Nanobody substitutions against S-adenosylmethionine decarboxylase

The target is S-adenosylmethionine decarboxylase: MKNIAPEIFRQRLMVEGFYTITVTREKLDTYLRELAQHLELKIYGDPIIFSPASGMGKEENQGFDAFVPLIDSGISAYVWSAHKFFSIVIYTCKGFDEGKAIAYTKDFFKTTVDVEMMSF

The starting nanobody, numbered sequentially along its chain: QVQLVESGGGLVQAGGSLRLSCAASGITVSSYPMAWYRQDPGKQRALVARILKKGQTLYDDSVKGRFTISRDNAKNTVHLQMNSLKPEDTAVYYCNALDLEVFKSYWGQGTQVTVSS

All structures and binding outcomes here are computed predictions, not laboratory measurements.

1. Is Q56E predicted to damage binding? It is, severely. The binder's Gln56, in CDR2, rests against target Val113 and Asp114 and hydrogen-bonds to the aspartate's backbone and side chain. Glutamate cannot donate hydrogen bonds and brings negative charge toward Asp114, which may explain why no reliable binding pose emerges.

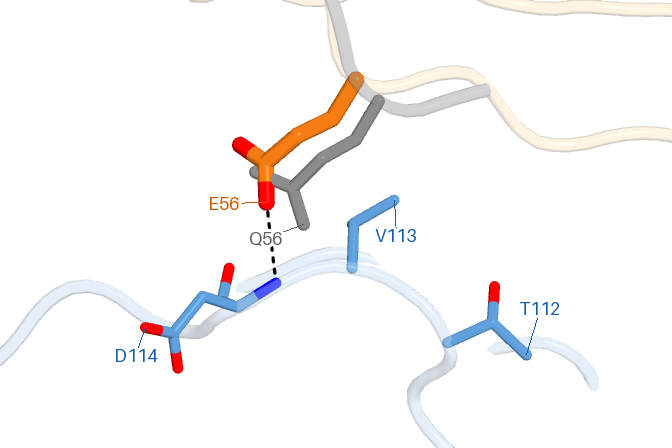
Q56E beside target Thr112, Val113 and Asp114, with the old side chain gray, the new one orange and target residues blue. Each close-up shows one of several predicted models, with close polar atoms joined by dashes; the text follows the consensus of the predictions, so the two can differ.

2. How does L52F+L100I look for binding? Very poor: predicted binding falls sharply. In the parent, Leu52 contacts target Phe18 and Val113, while Leu100, in CDR3, meets target Phe85. The candidate has no dependable placement. Both replacements are hydrophobic, so shape is a likely problem, though either could be responsible.

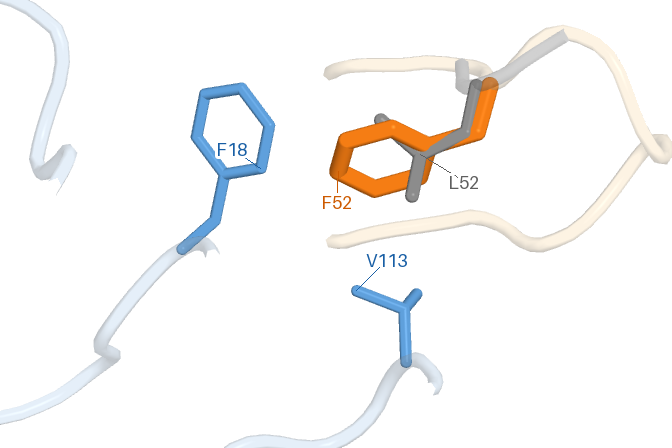
L52F with target Phe18 and Val113.

3. Is R50N+L52Y+F103I a predicted gain, a loss or neutral? A large loss. The binder's Arg50 lies against target Phe18 and hydrogen-bonds to the backbone of target His83, Leu52 covers target Phe18 and Val113, and Phe103 meets target Trp80. Changing them together leaves the complex uncertain, and the cause cannot be isolated.

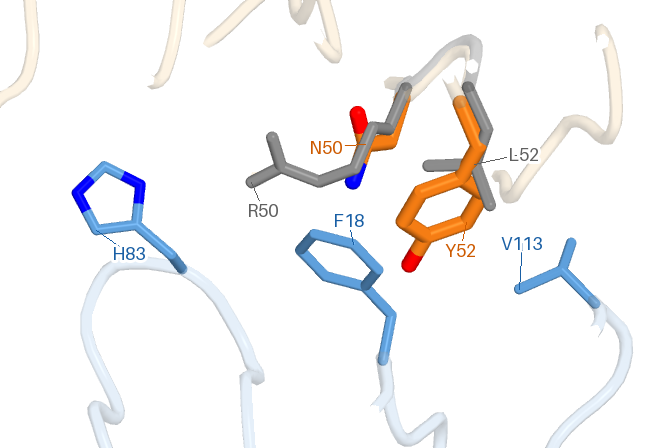
L52Y and R50N overlaid on the parent's pose, with target Phe18, His83 and Val113.

4. Does L58M+V102I harm binding? It doesn't; predicted binding improves, and this candidate becomes the parent. In CDR2, Leu58 touches only target Val113, whereas the longer, flexible Met58 also reaches target Phe18. The binder's Ser105 gains a hydrogen bond to target His83 as well. Neither valine nor isoleucine at binder position 102 holds a steady contact, so methionine is the plausible contributor, but it is never tested alone.

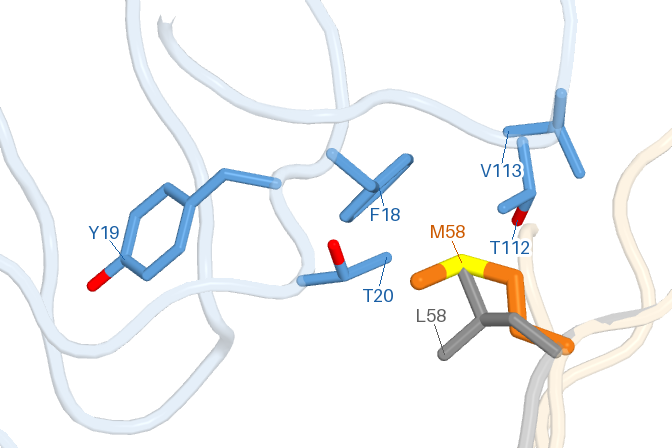
L58M with target Phe18, Tyr19, Thr20, Thr112 and Val113.

5. What is the outlook for L100S+S105R? Poor, with a steep decline in modelled binding. The parent's Leu100 sits against target Trp80 and Phe85, and its Ser105 hydrogen-bonds to target Glu60 and His83. The candidate finds no convincing pose, perhaps because serine gives up hydrophobic surface or because arginine crowds a small polar site.

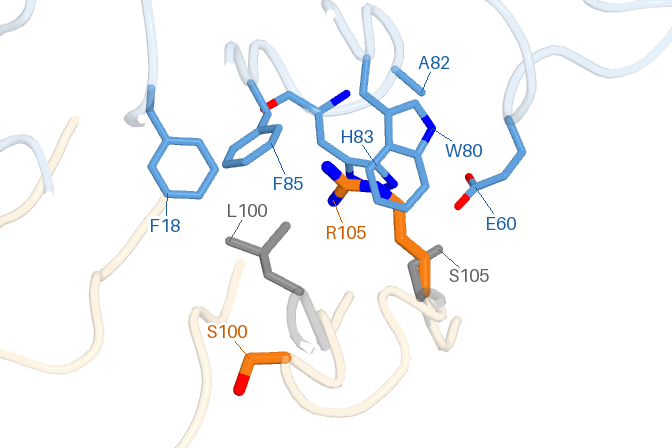
S105R and L100S overlaid on the parent's pose, with target Phe18, Glu60, Trp80, Ala82, His83 and Phe85.

6. Does K54S+L98I count as a gain, a loss or neutral? Neutral in the prediction, so the parent stays. Ser54 loses the salt bridge that the binder's Lys54 makes with target Glu116. Ile98 keeps leucine's contacts with target Phe18 and His83 but drops Trp80. New contacts may compensate: binder Phe103 reaches target Phe85, and binder Trp107 touches and hydrogen-bonds to target Glu60.

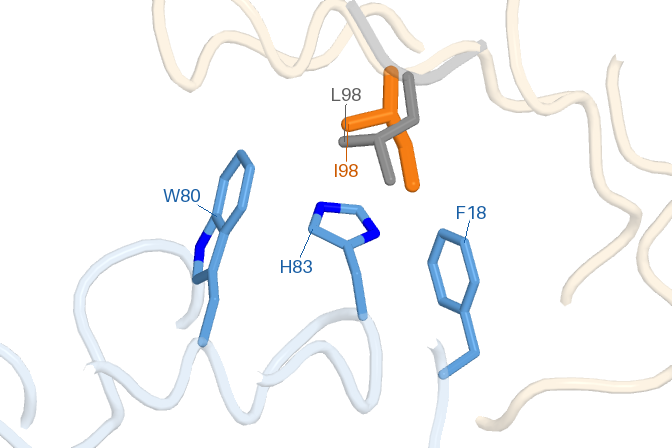
L98I with target Phe18, Trp80 and His83.

7. Does L100F+S105A weaken binding? It does; predicted binding suffers greatly, and no trustworthy complex forms. Alanine lacks the hydroxyl that links the binder's Ser105 to target Glu60 and His83. Phenylalanine adds bulk where the binder's Leu100 fits against target Trp80 and Phe85. Either change could account for the drop.

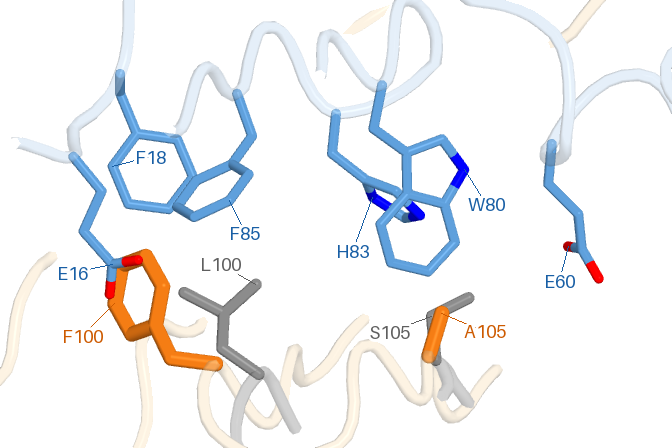
L100F and S105A with target Glu16, Phe18, Glu60, Trp80, His83 and Phe85.

8. How does R50K+S105K fare? Badly: computed binding is far weaker, and the pose is unresolved. Lysine keeps the charge of the binder's Arg50 but lacks its flat guanidinium group, which may suit target Phe18 and the His83 backbone. At binder position 105, a long charged chain replaces the serine bonded to target Glu60 and His83. The effects cannot be separated.

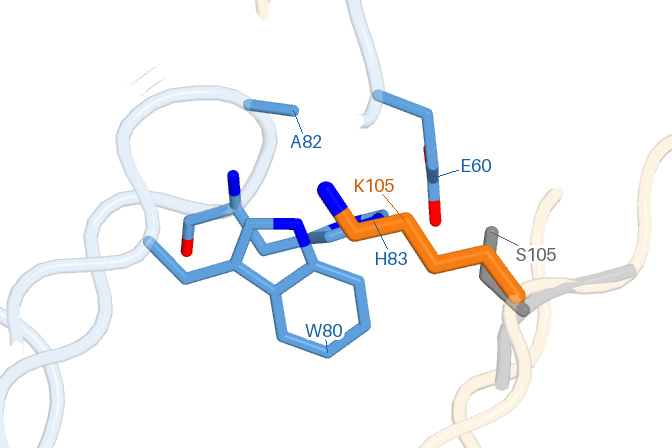
S105K overlaid on the parent's pose, with target Glu60, Trp80, Ala82 and His83.

9. Gain, loss or neutral for F103K+S105R? A heavy predicted loss. The binder gives up Phe103's aromatic contact with target Trp80 and the Ser105 hydroxyl that engages target Glu60 and His83. Positive charge might seem attractive near a glutamate, yet this candidate cannot be placed on the target with confidence.

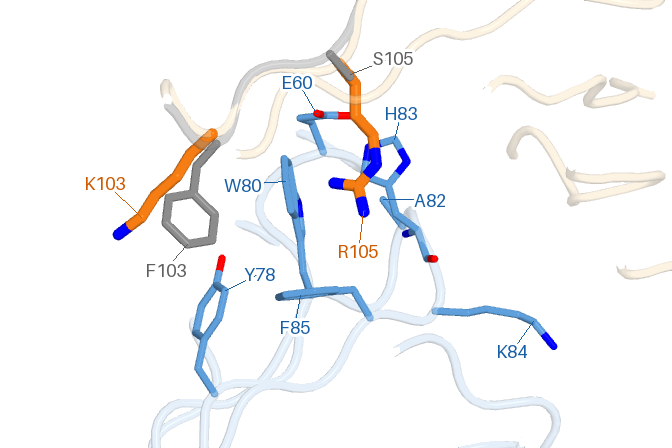
F103K and S105R overlaid on the parent's pose, with target Glu60, Tyr78, Trp80, Ala82, His83, Lys84 and Phe85.

10. Is P33I+S105E expected to hurt binding? Yes, greatly, and no credible pose remains. The parent's Pro33, in CDR1, leans on target Phe18, and isoleucine may fit there less well. Glutamate at binder position 105 may be too large for serine's place between target Glu60 and His83, and could also repel Glu60.

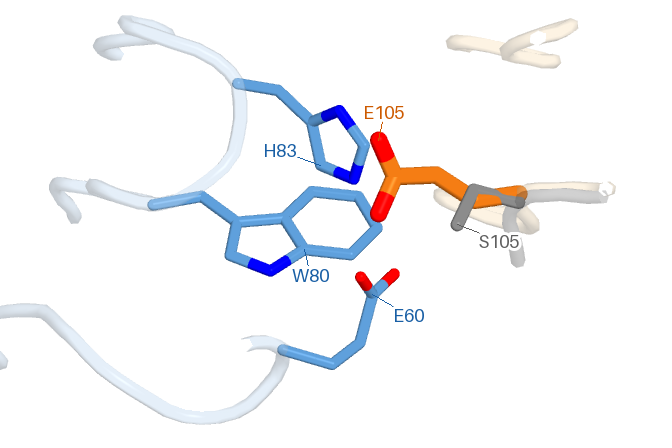
S105E overlaid on the parent's pose, with target Glu60, Trp80 and His83.

11. How does P33A look for binding? Poor; predicted binding deteriorates. Ala33 loses proline's hold on target Phe18, suggesting that the ring supplies useful packing. Other binder contacts go too: Met58 with target Val113, Leu98 with target Trp80, and Ser105's hydrogen bond to target His83. Binder Leu100 now reaches target Phe18, and binder Phe103 reaches target His83 and Phe85, apparently without making up the difference.

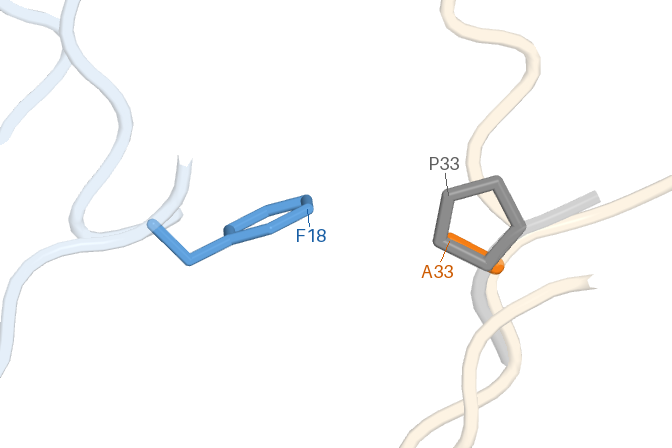
P33A with target Phe18.

12. Is L52I a gain, a loss or neutral? A predicted gain, and it is carried into the new parent. The binder's Ile52 touches target Phe18 and Val113 just as leucine does, so the contacts do not explain the improvement. Branching closer to the backbone may fit this hydrophobic patch better without adding bulk.

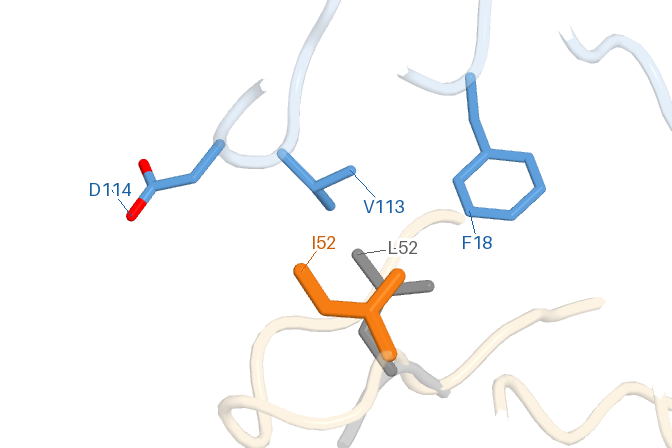
L52I with target Phe18, Val113 and Asp114.

13. Does Q56R impair binding? It does; modelled binding drops steeply, with no settled pose. Arginine could in principle pair with target Asp114, but it replaces a glutamine that already hydrogen-bonds to that residue's backbone and side chain and nestles against target Val113. Since glutamate also fares badly here, the site seems to favor the neutral amide's size and bonding pattern over either charge.

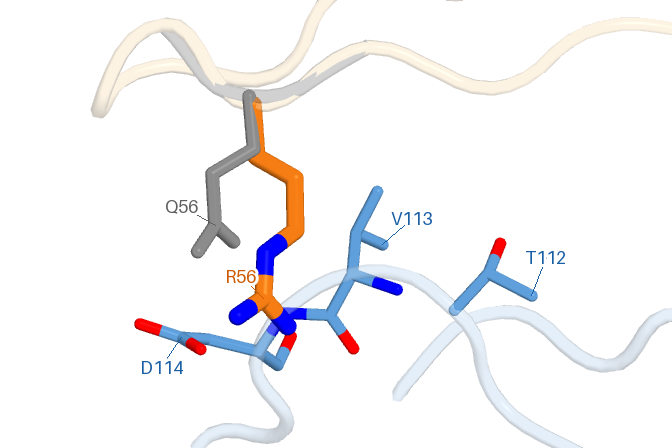
Q56R overlaid on the parent's pose, with target Thr112, Val113 and Asp114.

14. What are the prospects for Y32V+K54N+F103M? Promising: predicted binding improves, and all three substitutions pass into the parent. The binder's Lys54, by now in a salt bridge with target Asp114, gives way to an asparagine that hydrogen-bonds to the same residue. Met103 retains phenylalanine's contacts with target Tyr78, Trp80 and Phe85, and its flexible chain may settle more easily among those rings. Binder position 32 has no persistent contact before or after. No single substitution can take the credit.

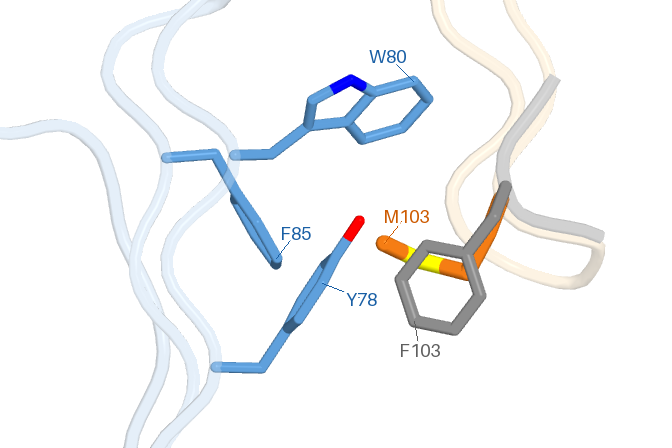
F103M with target Tyr78, Trp80 and Phe85.

15. Where does I52F+N96D fall: gain, loss or neutral? It is a large predicted loss, without a reliable pose. The parent's Ile52 fits against target Phe18 and Val113, where an aromatic ring may be too bulky. Its Asn96 only grazes target His83, but a new charge there could also be disruptive.

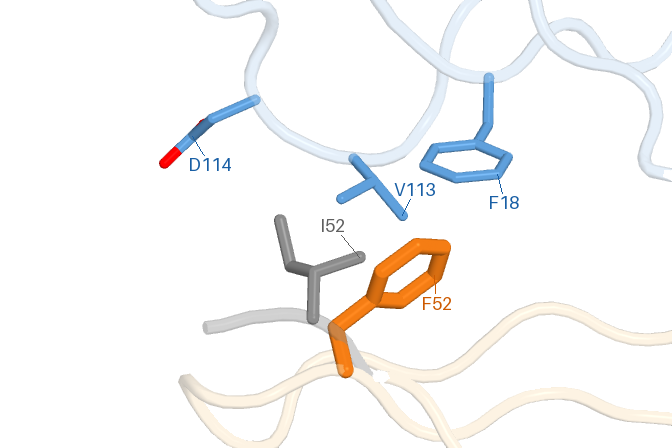
I52F with target Phe18, Val113 and Asp114.

16. Does L98I alone damage binding? It doesn't; predicted binding is about the same, and the parent is kept. Like leucine, the binder's Ile98 contacts target Phe18, Trp80 and His83, while its Ser105 picks up a contact with target Trp80. Either isomer appears to suit this aromatic surface.

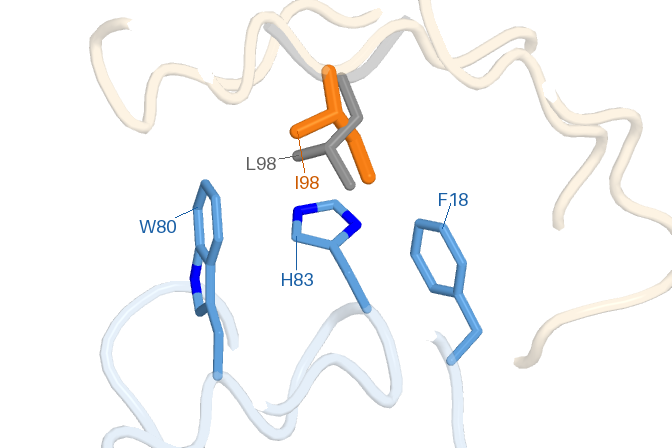
L98I with target Phe18, Trp80 and His83.

The best design carries Y32V+L52I+K54N+L58M+V102I+F103M. Its interface is confidently modelled, and it is predicted to bind far better than the starting nanobody.

Its sequence is: QVQLVESGGGLVQAGGSLRLSCAASGITVSSVPMAWYRQDPGKQRALVARIIKNGQTMYDDSVKGRFTISRDNAKNTVHLQMNSLKPEDTAVYYCNALDLEIMKSYWGQGTQVTVSS

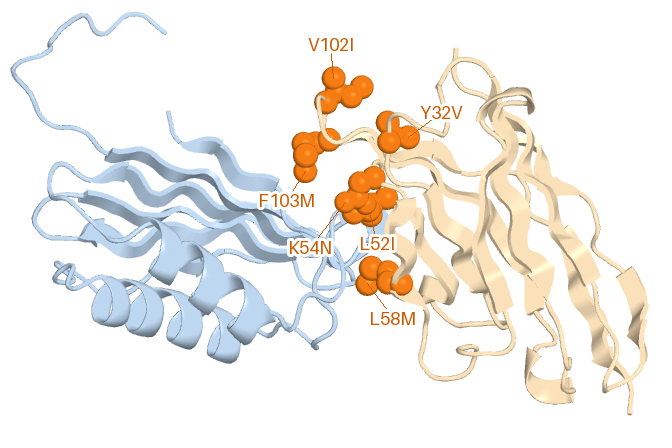
The whole final complex, with the target pale blue, the binder pale orange and side chains that differ from the start as orange spheres.

What does this target want from a binder? The predictions favor moderately sized hydrophobic side chains against its aromatic residues. Binder Pro33, Ile52, Met58 and Leu98 gather around target Phe18, with Ile52 and Met58 also covering target Val113. Position 98 accepts leucine or isoleucine. Binder Met103 lies against target Tyr78, Trp80 and Phe85, and binder Leu100 adds to the cover on Phe85.

Around this core, the predictions favor specific hydrogen bonds: binder Asn54 and Gln56 to target Asp114, binder Arg50 to the backbone of target His83, and the small binder Ser105 to target Glu60 and His83. The framework contributes contacts that no candidate tests, from Tyr37 to target Ala82 and His83, Gln44 and Arg45 to target Glu59, and Trp107 to target His83.

On the binder, the predictions most directly disfavor a charge at position 56 and alanine in place of Pro33. Aromatic rings at position 52 and replacements of Arg50, Leu100 or Ser105 also accompany large predicted losses every time, although always alongside other substitutions, so those warnings are less certain.